# Tracing an antibody interface on a Rhodobacterales response regulator

The antibody Fv studied here covered a surface formed by a helix and the neighboring strands and loops of a Rhodobacterales response regulator. Nonpolar side chains ran along the middle of this surface, with acidic groups at either end. All structures and binding effects described below were computed, and none has been tested by experiment.

Target sequence: MKDRAVLCLDDEVLVAIDMADMLSENGFSDVSTAFTLRSAAELLERKEIGLAILDVNLGHGETSFEIARRVEEAGGTVVFASGYGAAQLPEEFRGNTILSKPIHERALTAALDRLE

Starting design: VH: QVQLLESGGKLVKPGGSLRLSCAASGFTFSIYEDIWIRQAPGKGLEWISYISRKGTTIIYADSLMGRFTISRDNAKNSLYLQMNSLRTEDTAVYYCARRPFDPSEEYNDFEIERHWGQGTLVTVSS VL: DIVMTQSPLSLPVTPGEPASISCRSSQSLLSAVGINLLEWYLQKPGQSPQLLIYLVSNRASGVPDRFSGSGSGTDFTLKISRVEAEDAGVYYCMQIRRLRHTFGGGTKVEIK

Here is the predicted structure of the unmutated complex.
């Protein structure tokens, strides 16, 4: 898992970079950030993502669910981040891991260990 | 045109509470992250809190010991700092500042213009 | 927290001469995405702080080209090629690599 490509998607730039740094410090060697659906979609066109950490609410009424579907259809794993804790996911994603923002390293590593 | 104005600073006794406000005008408040900074008399700048543009990520300096709460009301273009259990070492000029952000530019135009208020003085003294 | 250490603490300078300010961090400011997350601020006497340099080396709007920033990792420098009287004040570096931002202790530039 740690040598597969990771996508961190959050429309809040420093939050996305903070997540990418935590993943890199935990041994992930290929970590990318995206801040919009458009840039995330463009990344998926050129890179196979094995793990995606996706903020649910991307602003302006947009959500990350389209990106989540594409990652999972390609065989990748999706973890959601939510600022409101028990964010309501569509039924198709109810089994996915959700992390409460702000995401601390301990919570991230525990979630990633359970996915192994 | 772009303006941040802090208000609410005054003299309070130790153990008291005070709410600071920062009113924003001349820009769309909800597209910027915001911070509170303070400066004790004769001292350097101290960052004290961060709030993301949606209000969903909030971080405080450890020195606050859980006594302060940052919040924002995007409909009113306002940022708030609720200060409780005030101590004499909280005496400072308090500044609000917005962190520029442009999500359409990734890192290339990671926005550089910060707007600082003029500050509001909080004095904690017996 | 990432500790930011500035030197010198005080810098008297003659107008027209260069000045150099150092900022060192206790941890690398180079993010996983390849950018160093460091800013420089100037607080002129009696004023609010103003952004001078972002992302190590980019001048903020309205900042004269006599100001330049450089560095990577843990070592960063702000240079003023020819100091002018209006450059007096206290200069601060700030890291934004972590959401818990931290300032350096400041460097007071005084015109002699």
């Amino acid at each position: 898992m740690k040598d597969r490509a990771v996508l961190c998607l959050d429309d809040e730039v420093l939050v996305a970079i903070d997540m990418a740094d935590m993943l890199s410090e935990n041994g992930f060697s290929d970590v990318s950030t995206a801040f919009t659906l458009r840039s995330a979609a463009e990344l998926l066109e050129r890179k196979e993502i094995g793990l995606a950490i996706l903020d649910v609410n991307l602003g302006h009424g947009e959500t990350s669910f389209e990106i989540a579907r594409r990652v999972e259809e390609a065989g990748g794993t999706v973890v959601f981040a939510s600022g409101y804790g028990a964010a309501q996911l569509p039924e198709e994603f109810r089994g996915n891991t959700i992390l409460s923002k702000p995401i601390h390293e301990r919570a991230l590593t525990a979630a990633l260990d359970r996915l192994e | 045109q772009v303006q941040l104005l802090e208000s609410g600073g005054k003299l309070v006794k130790p153990g008291g509470s005070l709410r600071l406000s920062c009113a924003a005008s001349g820009f769309t408040f909800s597209i910027y992250e915001d911070i509170w900074i303070r400066q004790a008399p004769g001292k350097g700048l101290e960052w004290i809190s961060y709030i993301s543009r949606k209000g969903t990520t909030i971080i405080y300096a450890d020195s606050l010991m859980g006594r302060f709460t940052i919040s924002r009301d995007n409909a009113k273009n306002s940022l708030y700092l609720q200060m409780n259990s005030l101590r004499t070492e909280d005496t400072a000029v308090y500044y609000c500042a917005r962190r520029p952000f442009d999500p359409s530019e990734e890192y290339n135009d990671f926005e550089i213009e910060r707007h600082w208020g003029q500050g509001t003085l909080v004095t904690v003294s017996s | 927290d990432i500790v930011m250490t500035q030197s010198p603490l005080s810098l008297p300078v003659t107008p027209g001469e260069p000045a150099s300010i150092s900022c060192r961090s206790s941890q690398s400011l180079l993010s996983a995405v390849g950018i160093n997350l460091l800013e420089w601020y100037l607080q002129k006497p009696g004023q609010s702080p103003q952004l001078l340099i972002y992302l190590v080396s980019n001048r903020a709007s309205g900042v004269p080209d006599r100001f330049s920033g450089s560095g990577s990792g843990t070592d960063f420098t702000l240079k003023i090629s020819r100091v002018e009287a209006e450059d007096a004040g206290v200069y601060y570096c700030m890291q934004i690599r972590r959401l818990r931002h931290t300032f350096g202790g400041g460097t007071k530039v005084e015109i002699k």

The prefixes H: and L: mark the binder's heavy and light chains, and residues without a prefix belong to the target. Numbering runs sequentially along each chain and follows no antibody scheme.

In the starting model, CDR-H2 met the acidic residues D11, E12 and D55. CDR-H3 lay over V13, L14, I17 and F35, while CDR-L1 and CDR-L3 followed the helix toward D21 and E25. Each variant was built on and compared with the template, meaning the best design so far.

## Variant 1

Our model suggested that H:R53->G + H:R99->M + L:S31->G hindered recognition of the target. In CDR-H2, H:R53 had formed a salt bridge with D11 and rested against E12, whereas glycine offered only a backbone hydrogen bond to E12. Position H:99 in CDR-H3 and position L:31 in CDR-L1 had marginal contacts before and after. New contacts elsewhere, including a salt bridge from L:R98 to D18, evidently did not compensate, and the starting design remained the template.

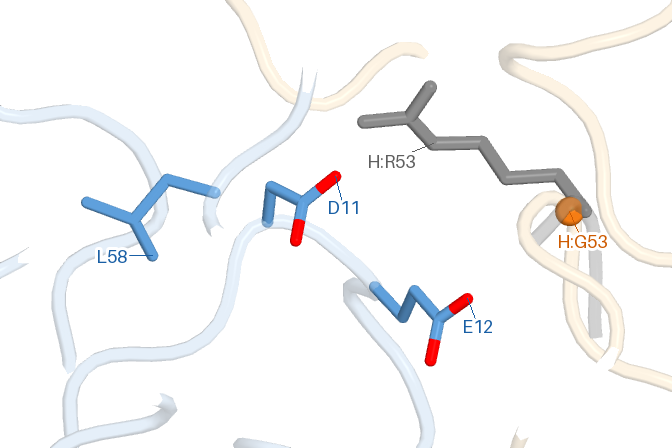
H:R53->G near D11, E12 and L58, with the old side chain in gray, the new one in orange and target residues in blue. These views use one predicted model apiece and draw its polar contacts as dashes; the description keeps to bonds found in a majority of the models.

## Variant 2

Once H:T56->G + H:F101->H + L:A32->W were made, the binder was predicted to grip the target far more loosely than the template did. H:T56 had lain against G83 and Y84, H:F101 against E12 and V13, and L:A32 against A20 and D21. The variant could not be placed reliably on the target, so its contacts are unknown. Lost nonpolar surface or crowding by tryptophan could each have contributed.

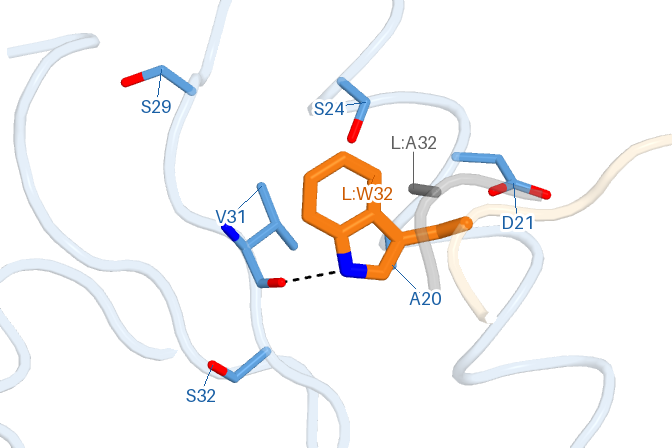
L:A32->W with A20, D21, S24 and nearby target residues.

## Variant 3

Relative to the template, H:R53->W + L:S31->K + L:L37->V weakened the predicted interaction. Like glycine, tryptophan at H:53 made only a backbone hydrogen bond to E12. In CDR-L1, L:K31 gained a salt bridge with D21, but L:V37 lost the leucine's faint contacts, and neighboring residues lost their packing against A20 and T33. Adding an ion pair was not enough to favor this combination.

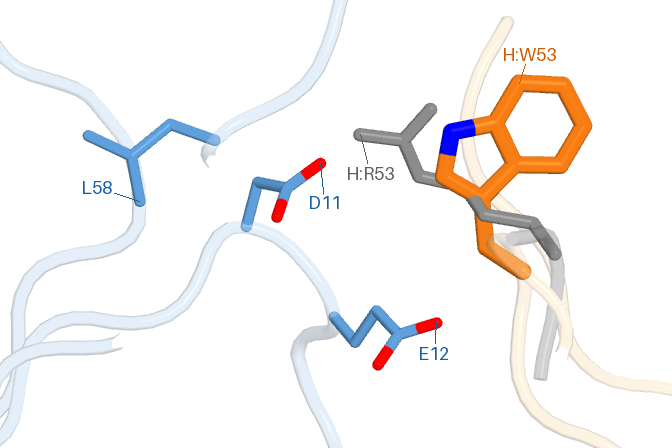
H:R53->W beside D11, E12 and L58.

## Variant 4

The model indicated that L:S31->V + L:L99->Q greatly hindered recognition. In CDR-L3, L:L99 had lain against L14 and D18, and glutamine retained only L14. Although L:V31 picked up I17, the binder shifted and CDR-H2 lost contacts with V15 and G83. A polar amide may be a poor partner for L14, but its effect was not separated from that of the valine.

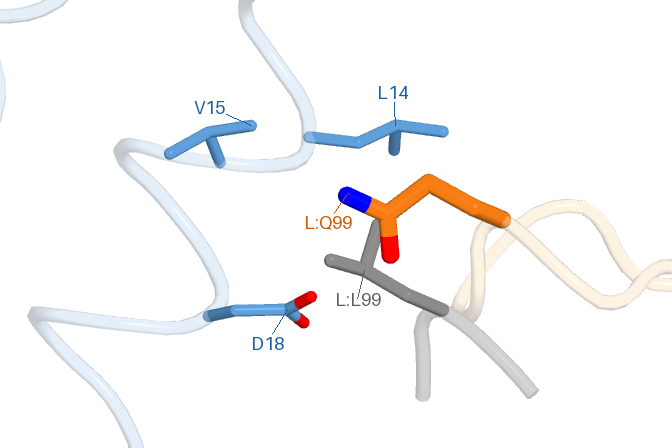
L:L99->Q with L14, V15 and D18.

## Variant 5

With H:K54->A + H:R99->L + H:F110->L in place, the expected grip was looser than the template's. H:K54 in CDR-H2 had formed salt bridges with D11 and D55 and hydrogen bonds involving E12 and N57, while alanine merely grazed E12. In CDR-H3, shrinking H:F110 gave up close packing with V13 and L14, and H:99 stayed peripheral. Either the lost charge or the lost aromatic ring could explain the decline.

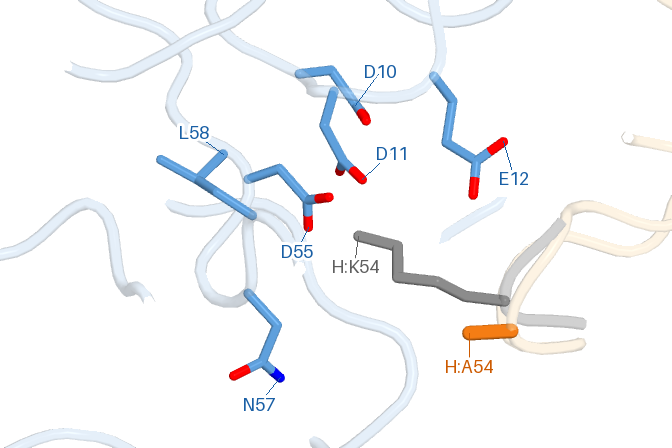
H:K54->A among D10, D11, E12, D55, N57 and L58.

## Variant 6

Compared with the template, L:A32->V + L:R97->K made the predicted interaction stronger. Valine preserved the alanine's contacts with A20 and D21, including the backbone hydrogen bond, while offering more nonpolar surface. In CDR-L3, L:K97 kept the salt bridge with E25 but gave up the one with D21, which now hydrogen-bonded to L:S31. A closer fit along the helix is a plausible explanation, though neither substitution was tried alone. This variant became the template.

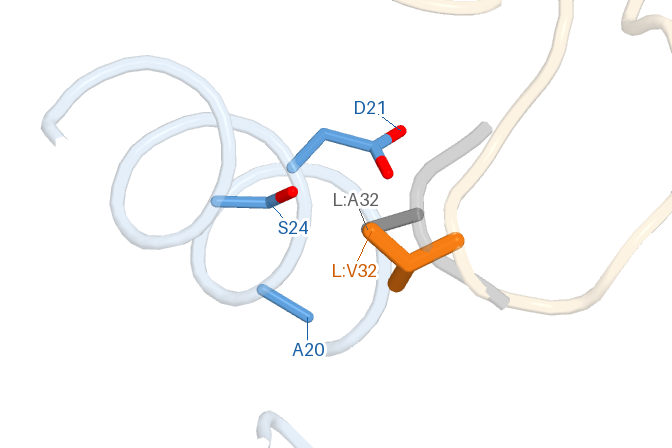
L:A32->V beside A20, D21 and S24.

## Variant 7

Our model suggested that H:Y107->H + L:L37->A impaired recognition. H:Y107 in CDR-H3 had touched the target in the starting design, but in this template it made no persistent contact, and neither did histidine. Alanine at L:37 removed only a glancing contact with I17. These contacts do little to explain the result, and the template was retained.

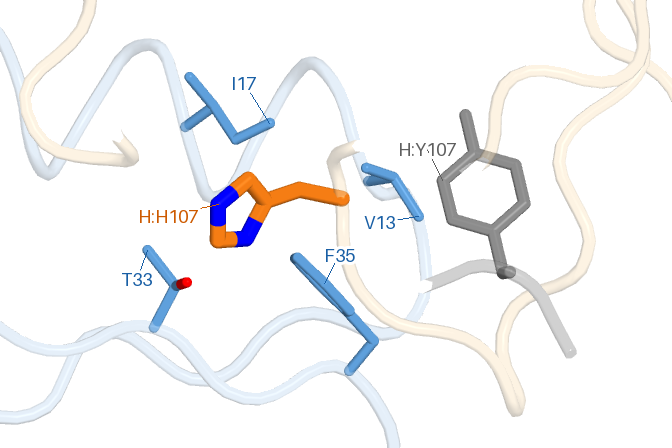
H:Y107->H near V13, I17, T33 and F35, with the old binder overlaid on the new pose.

## Variant 8

Once H:Y50->V + H:G55->H + L:I96->V were introduced, the modeled grip loosened. H:Y50 in CDR-H2 had brushed V15, and L:I96 in CDR-L3 had brushed L14. Both valines fell out of reach, and H:55 made no lasting contact as either residue. H:S52 also lost its packing against E12, so the changes may have disturbed the shape of CDR-H2.

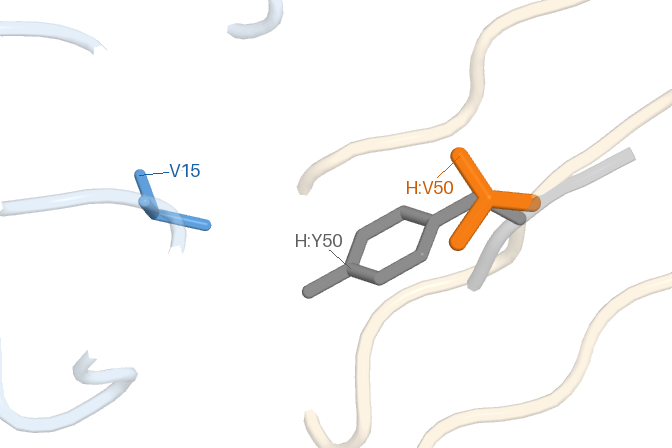
H:Y50->V near V15.

## Variant 9

Relative to the template, H:S52->R + L:L99->A made the predicted interaction much weaker. H:S52 in CDR-H2 had hydrogen-bonded to E12, and L:L99 had covered L14, V15 and D18. No dependable model of the complex emerged. Arginine might seem suited to an acidic patch, but it may have been too large for the serine's place, while alanine would have covered less of the helix.

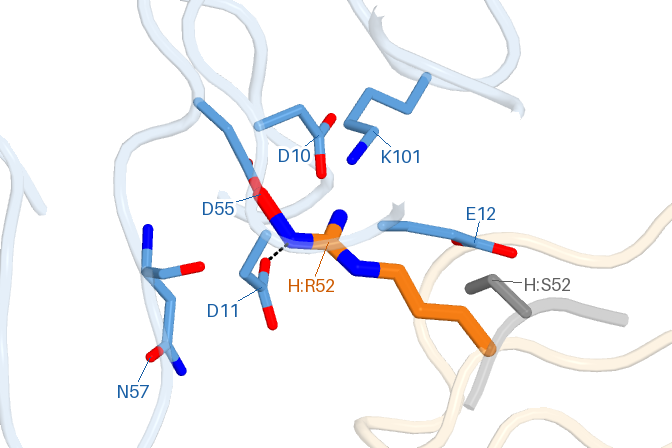
H:S52->R with D11, E12, D55, K101 and nearby target residues.

## Variant 10

The model suggested that H:R53->Q + H:P100->L + L:V56->A enhanced recognition. Glutamine gave up the D11 salt bridge but kept both the backbone hydrogen bond to E12 and the packing against it, which glycine and tryptophan had lacked. That packing may matter more here than charge.

Neither H:100 in CDR-H3 nor L:56 in CDR-L2 held a steady target contact before or after. However, H:F101 gained L14 and H:Y107 regained a hydrogen bond to T33, so a resettled CDR-H3 may also have helped. All three substitutions entered the template.

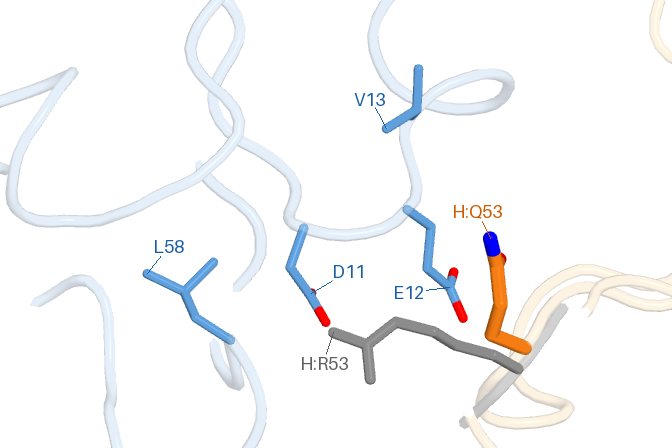
H:R53->Q beside D11, E12, V13 and L58.

## Variant 11

With H:K54->Y + H:Y107->H + H:F110->L, the binder was expected to hold the target more loosely than the template did. Tyrosine at H:54 kept the backbone hydrogen bond to E12 and reached G59, but could not replace the salt bridges with D11 and D55. H:H107 lost T33 and F35, and H:L110 only skimmed V13, where phenylalanine had covered V13, I17 and F35. As in variant 5, the lysine and phenylalanine were lost together, leaving their separate contributions unresolved.

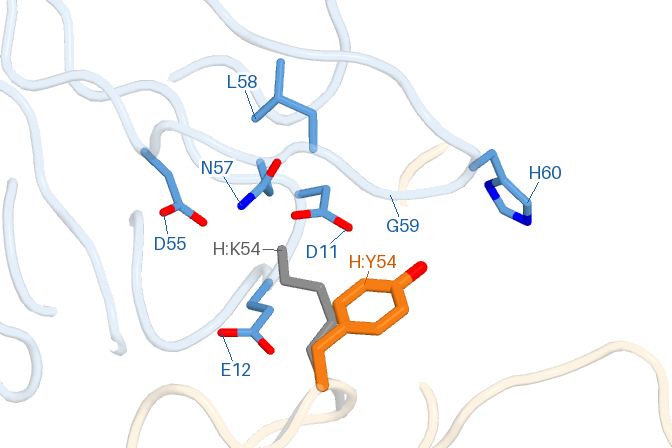
H:K54->Y with D11, E12, D55, N57, G59 and nearby target residues.

## Variant 12

Against the template, H:I59->Y + H:D102->Y + L:S31->Y weakened the computed interaction. In CDR-H2, H:Y59 kept P102 and added H104, while H:102 in CDR-H3 lost a faint contact with V13. L:Y31 exchanged the serine's hydrogen bond to D21 for one to T33 and leaned against I17. Meanwhile H:Y107 lost T33 and F35, and L:V32 lost A20, suggesting that the added bulk displaced existing contacts.

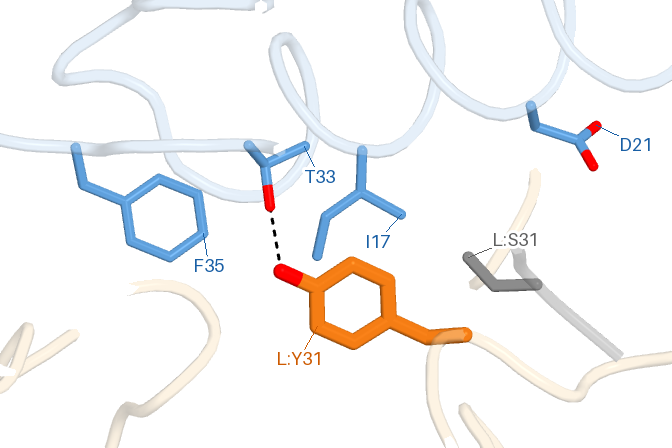
L:S31->Y with I17, D21, T33 and F35.

## Variant 13

Our model indicated that H:S52->G + L:S31->Q severely hindered recognition. Both serine hydrogen bonds disappeared, one to E12 and the other to D21, although glutamine did lie against I17 and D21. H:Q53 and H:K54 also lost their packing against E12. The small hydroxyl side chains may therefore have helped to position their loops at the two ends of the site.

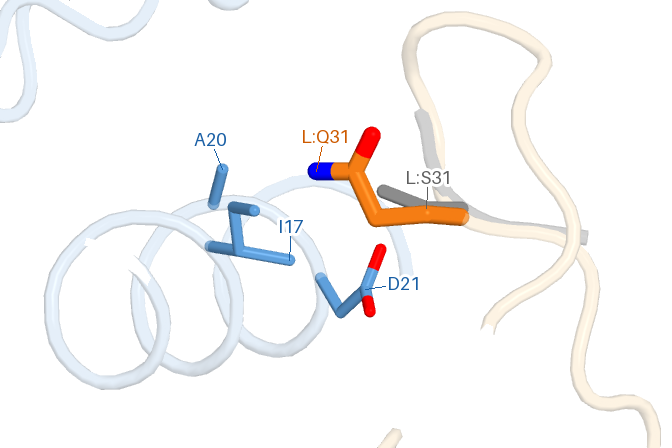
L:S31->Q beside I17, A20 and D21.

## Variant 14

Once H:E105->P + H:D109->T + L:I35->V were made, the binder was predicted to grip more tightly than the template did. This happened even though proline abandoned the contacts of H:E105 with A34, F35 and S39, and H:Y107 let go of T33 and F35. H:109 had no steady contact in either form, and L:35 in CDR-L1 lost a slight one with I17.

The one gain was H:F101 reaching I17, so the contacts explain little. Removing two negative charges from CDR-H3 may have eased repulsion from the acidic target, or proline may have steadied the loop. This variant became the template.

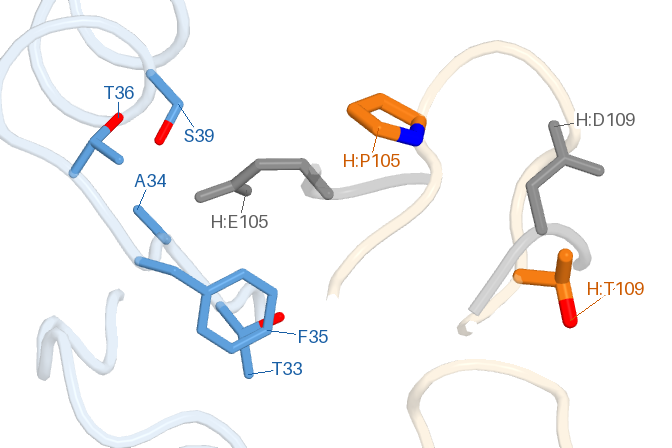
H:E105->P + H:D109->T near T33, A34, F35, T36 and S39.

## Variant 15

Relative to the template, H:R99->Y + L:S31->T made the predicted interaction weaker. Tyrosine, like arginine, only grazed L14. Threonine lay against I17 and D21 but did not reproduce the serine's hydrogen bond, despite having a hydroxyl of its own. H:F101 also lost I17, possibly because of local crowding, and the template was kept.

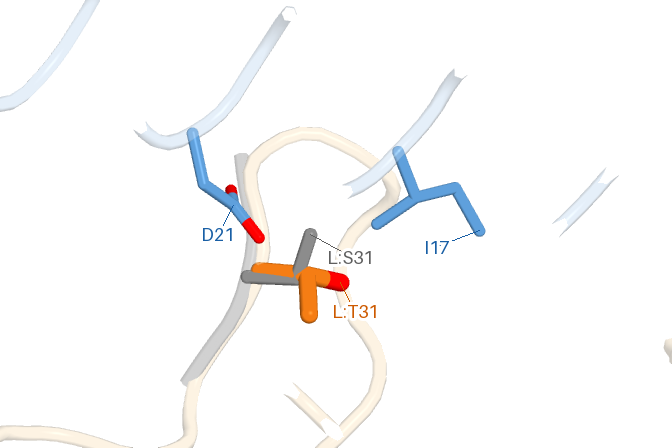
L:S31->T beside I17 and D21.

## The resulting design

Variant 14 was the best design overall, with a confidently modeled interface and much stronger predicted binding than the start. It carried H:R53->Q + H:P100->L + H:E105->P + H:D109->T + L:A32->V + L:I35->V + L:V56->A + L:R97->K.

Final design: VH: QVQLLESGGKLVKPGGSLRLSCAASGFTFSIYEDIWIRQAPGKGLEWISYISQKGTTIIYADSLMGRFTISRDNAKNSLYLQMNSLRTEDTAVYYCARRLFDPSPEYNTFEIERHWGQGTLVTVSS VL: DIVMTQSPLSLPVTPGEPASISCRSSQSLLSVVGVNLLEWYLQKPGQSPQLLIYLASNRASGVPDRFSGSGSGTDFTLKISRVEAEDAGVYYCMQIKRLRHTFGGGTKVEIK

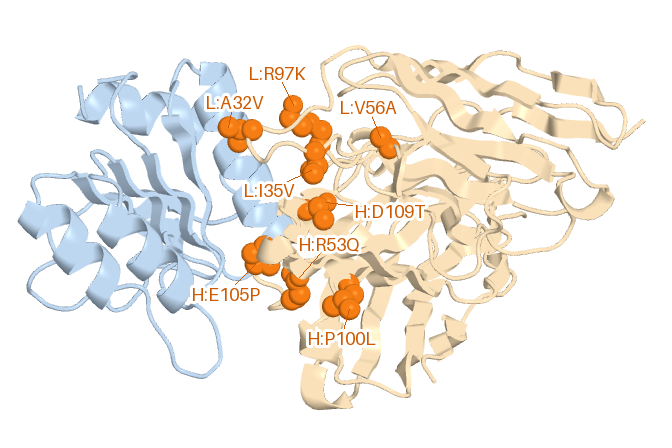
The final complex, with the target in pale blue, the binder in pale orange and side chains that differ from the start as orange spheres.

## What this target wants from a binder

Because substitutions were always combined, these preferences are inferences. At the acidic loop, the predictions favored a small hydrogen-bonding serine at H:52, a lysine at H:54 to bridge D11 and D55, and a residue at H:53 that lay against E12 without needing a charge. H:T56, H:T57 and H:I59 covered the adjoining surface at G83, Y84, V15 and P102.

Across V13, L14, I17 and F35, the favored designs used nonpolar side chains, notably H:F101, H:F110 and L:L99, supported by H:P103 and L:V33. Farther along the helix, they placed serine at L:31 against D21, a compact valine at L:32 against A20 and S24, and positive charges at L:97 and L:98 against E25.

The predictions argued against combinations that shrank the central nonpolar residues or made them polar, replaced H:K54 or either serine, or put tryptophan at L:32. They also favored a less acidic CDR-H3, even at the cost of some peripheral hydrogen bonds.